# Antibody mutations against a songbird LGI4-like protein

The target is leucine-rich repeat LGI family member 4-like, from Passeriformes.

Target sequence: MAPLLLFWGLLAASGGVPAFGGVPIFGGVPKGGVACPGGCDCDRTNARCRGGAGGVPRGLPPRLATLSLLRWDIEALPQGSFRHLPALTLLLVASGRLGSVGDGAFEGLGALEYLFIEDSQLGSLPPAALRGLRGLQFLSLADNRLESLPRGLFQDLPSLGHLCVTAGT

Starting antibody Fv, numbered sequentially along each chain: VH: QVQLVESGGGVVQPGRSLRLSCAASGFTIRGFHMHWVRQTPDRGLEWVAIIPLFGIFKFYADSVKGRFTISRDNYKNTLYLQMNSLRAEDTAVYFCARTLKQSLSGLEIKYWGQGTLVTVSS VL: DIQMTQSPSTLSASVGDRVTITCRASQSVYNSLAWYQQKPGKAPKLLIYKASTLQTGVPSRFSGSGSGTEFTLTISGLQPDDFVTYYCLQYDDGVTFGQGTKVEIK

Here is the predicted structure of the unmutated complex.
Amino acid sequence: MAPLLLFWGLLAASGGVPAFGGVPIFGGVPKGGVACPGGCDCDRTNARCRGGAGGVPRGLPPRLATLSLLRWDIEALPQGSFRHLPALTLLLVASGRLGSVGDGAFEGLGALEYLFIEDSQLGSLPPAALRGLRGLQFLSLADNRLESLPRGLFQDLPSLGHLCVTAGT
Amino acid sequence: QVQLVESGGGVVQPGRSLRLSCAASGFTIRGFHMHWVRQTPDRGLEWVAIIPLFGIFKFYADSVKGRFTISRDNYKNTLYLQMNSLRAEDTAVYFCARTLKQSLSGLEIKYWGQGTLVTVSS
Amino acid sequence: DIQMTQSPSTLSASVGDRVTITCRASQSVYNSLAWYQQKPGKAPKLLIYKASTLQTGVPSRFSGSGSGTEFTLTISGLQPDDFVTYYCLQYDDGVTFGQGTKVEIK
């Protein structure tokens, strides 16, 4: 039985959905009109950051719902790395050199529904890396260097319905 | 043994609608990013639409936005393209395609169907 | 939108020749570039992805190089089956194909 999958499919179909303007991989640049750090394009709810450095950007709109960090130079995400963005529902970190995620890295992201950490250099996750993500529905760790996941990584993720992980070679 | 088979092409008048189907076998389409790509002799290959894995999002080329809808039926393992308000410039061979990888940053296409011809003319 | 410009549009060569085909992107696509071969009446076939990674089962006479805005497909020692059309594809920001390069026998 896959009631979450059927429910999810119905939500996606019923969404008849407007362009997800902040999702950078499929085009659609945020409209602007707000202050935005260098290397990012922002509107009030969406930010797309490409090819920059300096860790997780600061100075992003405080009610940001979506953030995409593409080829953003981040080696590590320590505890609370996104605390300045408590309204995030979608976070994508991809195509960079992210190698480590600390316990509690996503603390404060209680509204997060989608987390993508893809095409990066992540070799392992600590057991409490996903602490606080009670609303998380979709997790992707595709195209990393993960060979295993720790016990208890998912123990406090009651809403998780979809997981994508590239098998380690 | 990944296989994609398109159907539903044909000759239609401008302003009419047509629905293309793509039957997939050898994999479950729910778990992969699926594309529609079209081709003409004079314009070559043109990306049309994508529905990423699990169907959360849908994206379209500007030339078809508002007129075309990509969708899928995970039970039938079938991808669809609903094409409304067809124009002469929509005349093309339409390919169904699947990505090599499942990551959102890995959108390169590996598997293609044989294509189905859509001709829009008076 | 990222525009992809292939050159040349048509290339004449002989069996055994080394040829190069270039793609230029209107902005950096980093290494998110693929090359396809298409025989008449057939679907495209993936040759190379991530600019330089050879797809499984593709002969080693095909190679890719470049990053950022300029990319090259090299075919070393053209075979009779290689006189077909080639396309590049960027997949960094959306998906955009180049116009194609037809390789013809001299």

All structures and outcomes here are computed predictions, with nothing measured in a laboratory.

## The light chain and the target's arginines

Light-chain Tyr30 rests against target Arg71, Asp93 pairs with target Arg48, and Gly94 hydrogen-bonds to the backbone of target Ile25. Does the light-chain Tyr30Arg/Asp93Arg/Gly94Tyr variant bind more tightly than the parent sequence, meaning the best design so far?

Result: No, predicted binding is far weaker, with no reliable pose. The new arginines probably repel the target's own. The parent sequence stays, as it does unless a replacement is named.

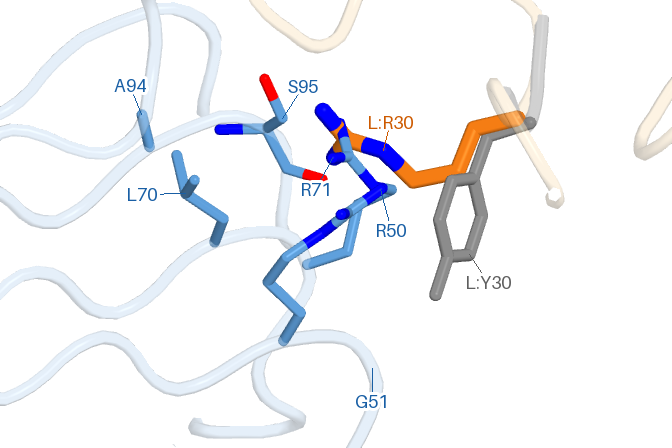
Light-chain Tyr30Arg, laid onto the earlier pose near target Arg50 and Arg71, with the old side chain gray, the new one orange and target residues blue. In every panel, a dashed line is a polar contact in that particular model; the text counts only contacts that most of the models share.

Heavy-chain Ser105 grazes target Glu118 and Asp119, and light-chain Ser28 grazes target Arg50. Does heavy-chain Ser105Arg with light-chain Ser28Arg destabilize the association?

Result: Yes, the modelled association is less stable. Arg28 finds no steady partner. Arg105 reaches target Leu70 and Leu92 but sits near Arg71, where repulsion may contribute.

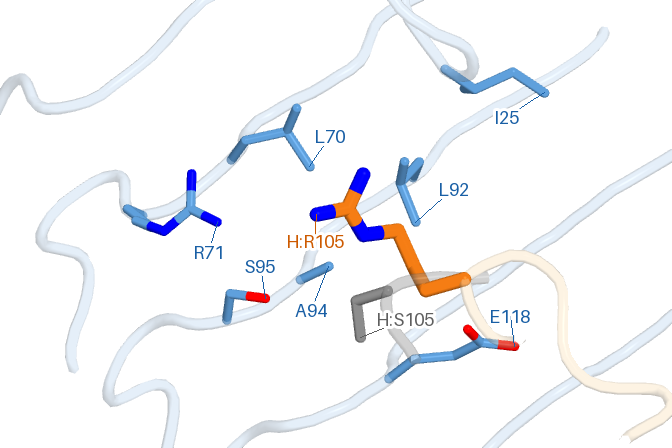
Heavy-chain Ser105Arg with target Leu70, Arg71 and Leu92.

What does light-chain Tyr30Gln, replacing the ring against target Arg71, do to the interaction?

Result: It loosens the predicted interaction. Glutamine still touches Arg71, but the pose shifts. An aromatic ring probably suits arginine's flat, charged end better.

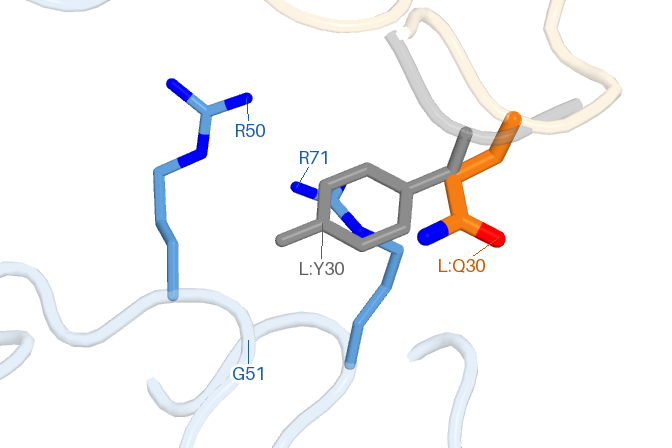
Light-chain Tyr30Gln with target Arg50 and Arg71.

Heavy-chain Leu53 lies against target Phe138. Does heavy-chain Leu53Arg, together with light-chain Tyr30Glu beside target Arg71, reduce the binder's hold?

Result: Yes, the computed hold is reduced. Arg53 forms a salt bridge with target Glu118, and Glu30 with Arg71. These exposed charge pairs apparently fail to repay the lost packing.

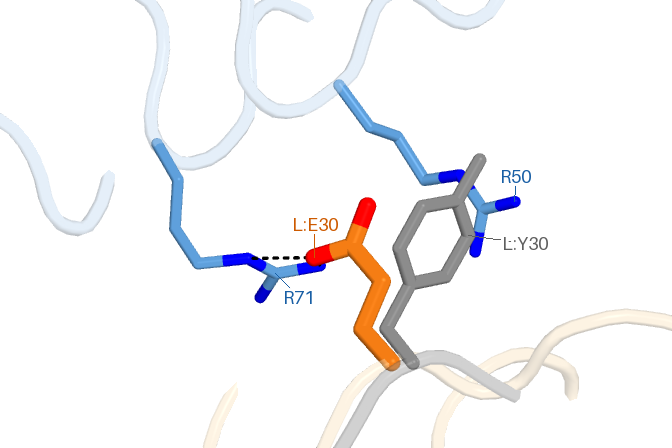
Light-chain Tyr30Glu with target Arg50 and Arg71, the old binder laid onto the new pose.

Light-chain Gln27 and Ser28 skim target Arg50, while Ser32 skims target Arg71. With light-chain Gln27Glu/Ser28Phe/Ser32Gly, is binding tightened or loosened?

Result: Seemingly neither, in the prediction. Glu27 pairs with target Lys31, the Phe28 backbone bonds to Arg50, and Gly32 has no steady contact. These positions may be peripheral. The mutations are not kept.

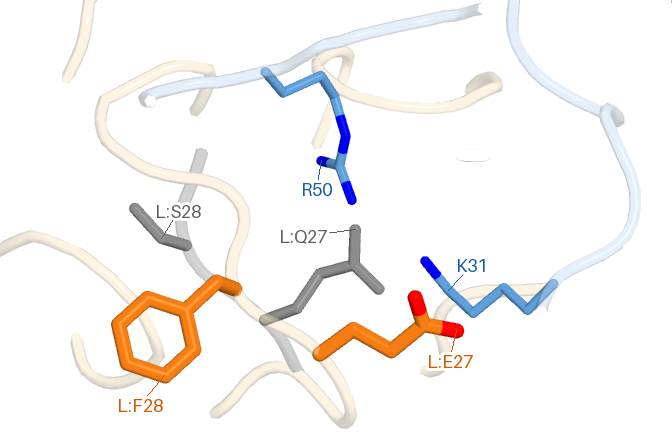
Light-chain Gln27Glu/Ser28Phe with target Lys31 and Arg50.

## CDR-H3 and the surrounding loops

Heavy-chain Arg30 hydrogen-bonds to target His162, Phe57 contacts target Leu90, and Leu104 nestles against target Ile25 and Phe116. Does heavy-chain Arg30Gly/Phe57Tyr/Leu104Arg bind more tightly than the parent sequence?

Result: No, it is predicted to bind less tightly. The His162 bond disappears and Tyr57 moves to target Gly21 and Gly22. Arg104 retains Phe116 and a backbone bond to target Glu118, but its charge may suit these oily surroundings poorly.

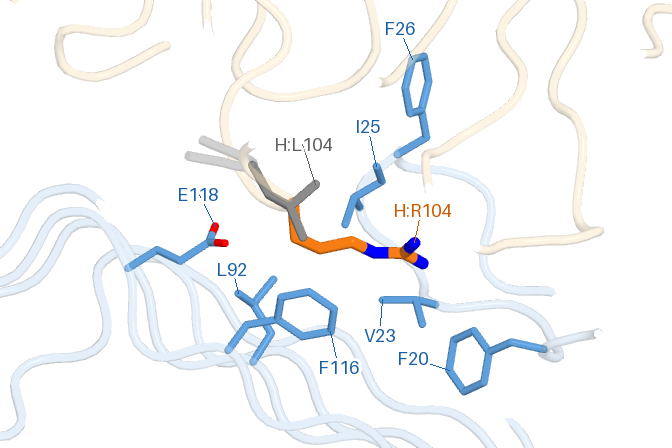
Heavy-chain Leu104Arg with target Ile25, Leu92, Phe116 and Glu118.

Light-chain Gly94 meets target Ile25 backbone to backbone. Does Gly94Arg make the association less stable?

Result: No, modelled stability is about the same, and the mutation is not kept. The backbone bond moves to target Phe26, and arginine lies along Phe26, Gly27 and Gly28. A bond needing no side chain may explain the tolerance.

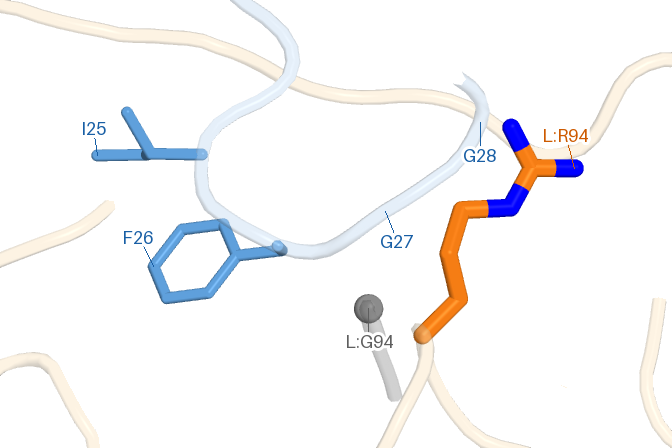
Light-chain Gly94Arg with target Ile25 through Gly28.

Heavy-chain Phe59 sits among target Phe20, Val23 and Phe26, and Ser105 borders target Glu118 and Asp119. What does heavy-chain Phe59Ile/Ser105Glu do when combined with light-chain Tyr30Arg beside target Arg71?

Result: It greatly loosens the predicted interaction, leaving no dependable pose. Lost aromatic packing and like charges at two sites are all plausible causes.

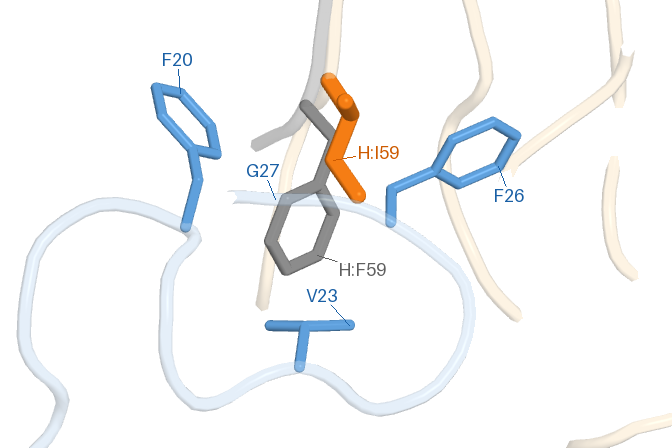
Heavy-chain Phe59Ile with target Phe20, Val23 and Phe26.

Heavy-chain Leu104 contacts target Ile25 and Phe116, and Leu107 contacts target Phe26. Does heavy-chain Leu104Asp/Leu107Val, with light-chain Gly94Ala at the backbone bond to Ile25, reduce the hold?

Result: Yes, the computed hold is greatly reduced. Asp104 keeps its backbone bond to target Glu118 but brings a negative charge close to it, a likely penalty. Val107 shifts to Ile25, and Ala94 only brushes Phe26.

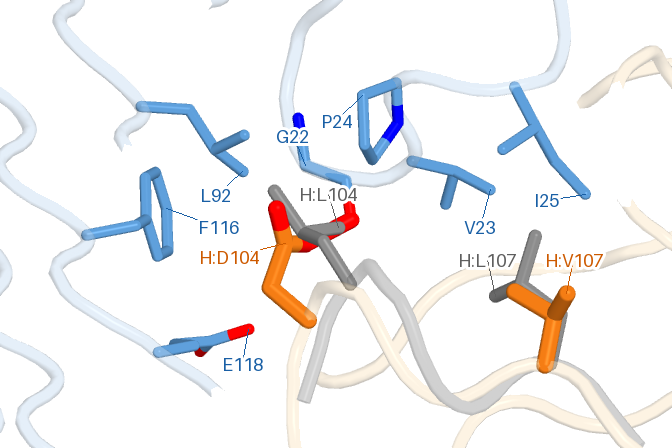
Heavy-chain Leu104Asp/Leu107Val with target Ile25, Phe116 and Glu118.

Heavy-chain Ile56 leans on target Tyr114 and Phe138, and Leu107 on target Phe26. With heavy-chain Ile56Lys/Leu107Val and light-chain Tyr30Lys beside target Arg71, is binding tightened or loosened?

Result: Loosened, according to the prediction. Lys56 moves to target Ala19, Val107 scarcely reaches Phe26, and Lys30 still touches Arg71. Losing the tyrosine ring and thinning the Phe26 contact may both matter.

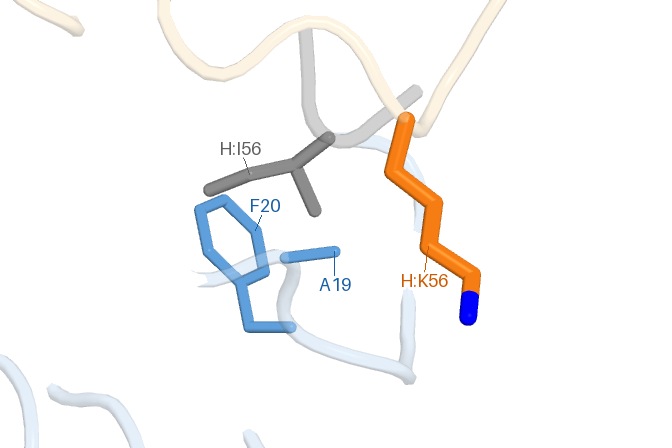
Heavy-chain Ile56Lys with target Ala19 and Phe20, the old binder laid onto the new pose.

Heavy-chain Ser103 touches target Glu118 and hydrogen-bonds to target Asp143. Does Ser103Thr bind more tightly than the parent sequence?

Result: Yes, predicted binding is tighter, and this becomes the parent sequence. Thr103 keeps Glu118 but releases Asp143, which pairs with heavy-chain Lys101. Heavy-chain Ser105 bonds to Glu118, and Trp47 meets target Phe26. Similar shifts occur in weaker variants, so they cannot fully explain the gain. Threonine's branching may steady the loop.

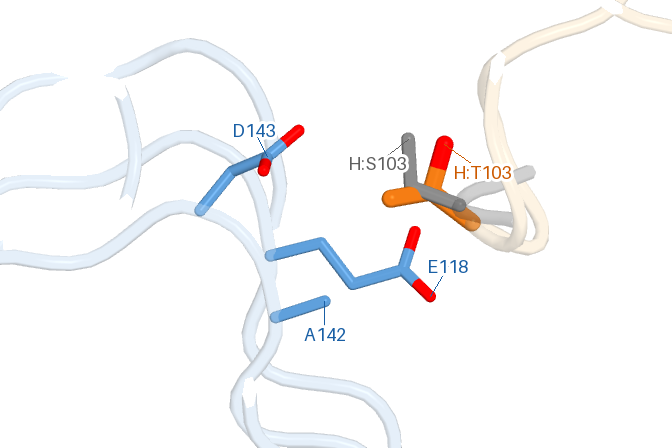
Heavy-chain Ser103Thr with target Glu118, Ala142 and Asp143.

## CDR-H2 and the target's aromatic face

Heavy-chain Phe54 now contacts target Phe116 and Phe138, while Ile56 only grazes target Tyr114. Does Phe54Ile/Ile56Asp destabilize the association?

Result: No, the modelled association becomes more stable, and both mutations are carried forward. Ile54 spans Tyr114, Phe116 and Phe138, while Asp56 merely skims target Ala12 and Ala13. Isoleucine may fit the rings better, though neither mutation is tested alone.

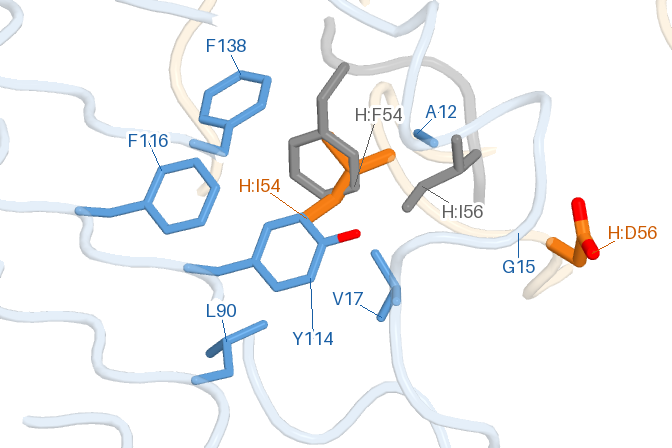
Heavy-chain Phe54Ile/Ile56Asp with target Ala12, Tyr114, Phe116 and Phe138.

Heavy-chain Ile54 covers those rings, Phe57 now touches target Ala19 and Gly22, and Lys101 pairs with target Asp143. What does heavy-chain Ile54Gly/Phe57Met/Lys101Ser do to the interaction?

Result: It loosens the predicted interaction. Gly54 leaves the rings, Ser101 loses the salt bridge, and Met57 only brushes target Phe20 and Val23. Removing the hydrophobic and charged anchors together probably accounts for this.

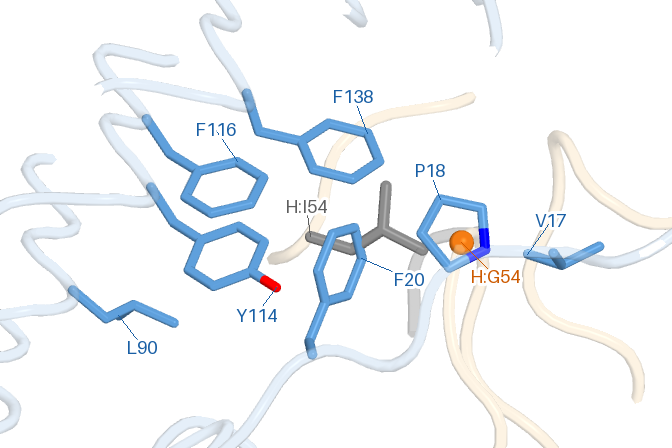
Heavy-chain Ile54Gly with target Tyr114, Phe116 and Phe138.

Heavy-chain His33 grazes target Ile25, Gly55 grazes target Ala12 and Val17, and Phe57 rests on target Ala19 and Gly22. Does heavy-chain His33Asn/Gly55Ile/Phe57Met reduce the hold?

Result: No, the computed hold becomes firmer, and all three mutations are kept. Ile55 reaches target Leu90 and Tyr114, Met57 lies along target Phe20, Gly22, Val23 and Pro24, and Asn33 has no steady contact. Ile54 trades target Phe116 for Trp8. Broader hydrophobic contact probably helps, but no single mutation can be credited.

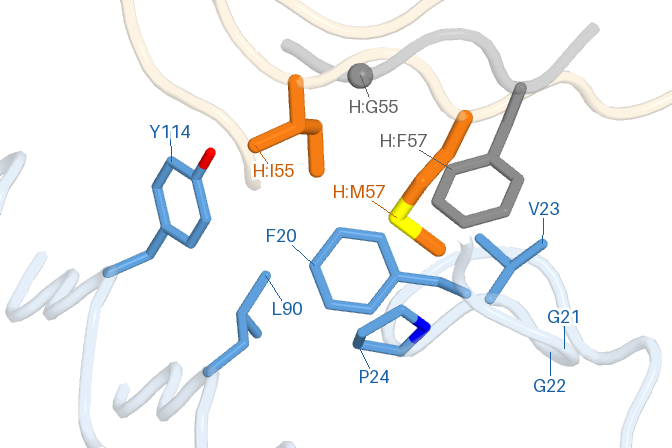
Heavy-chain Gly55Ile/Phe57Met with target Phe20, Val23, Pro24, Leu90 and Tyr114.

## The whole interface

The best design carries heavy-chain His33Asn/Phe54Ile/Gly55Ile/Ile56Asp/Phe57Met/Ser103Thr and is predicted to bind far better than the starting antibody.

Final sequence: VH: QVQLVESGGGVVQPGRSLRLSCAASGFTIRGFNMHWVRQTPDRGLEWVAIIPLIIDMKFYADSVKGRFTISRDNYKNTLYLQMNSLRAEDTAVYFCARTLKQTLSGLEIKYWGQGTLVTVSS VL: DIQMTQSPSTLSASVGDRVTITCRASQSVYNSLAWYQQKPGKAPKLLIYKASTLQTGVPSRFSGSGSGTEFTLTISGLQPDDFVTYYCLQYDDGVTFGQGTKVEIK

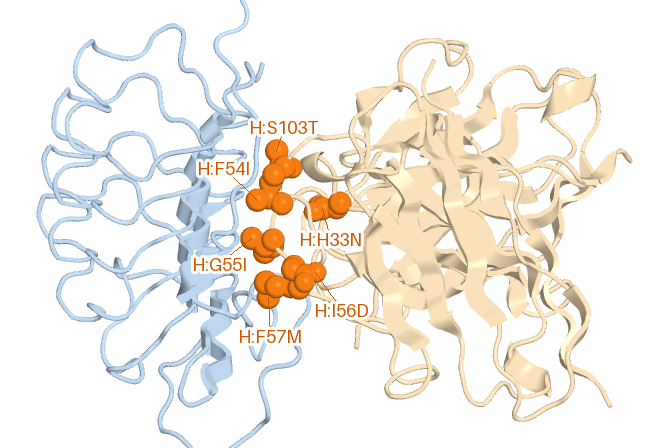
The final complex, with the target pale blue, the binder pale orange and side chains that differ from the start as orange spheres.

The predictions favor hydrophobic side chains across the heavy chain's contact face. Ile54 and Ile55 cover target Leu90, Tyr114 and Phe138, and Leu104 covers Phe116. Trp47, Ile50, Met57, Phe59 and Leu107 hold the target loop from Phe20 to Phe26.

Polar contacts complete the modelled interface. Heavy-chain Thr103 and Ser105 meet target Glu118, Lys101 pairs with Asp143, and Arg30 bonds to His162. The target's Arg48, Arg50 and Arg71 are served by acidic light-chain Asp92 and Asp93 and aromatic Tyr30, while light-chain Lys50 pairs with target Asp119.

The predictions disfavor replacing light-chain Tyr30. With less certainty, since these mutations come in groups, they also disfavor positive charge beside the target's arginines, either charge at heavy-chain 104 or 105, and stripping the hydrophobic anchors.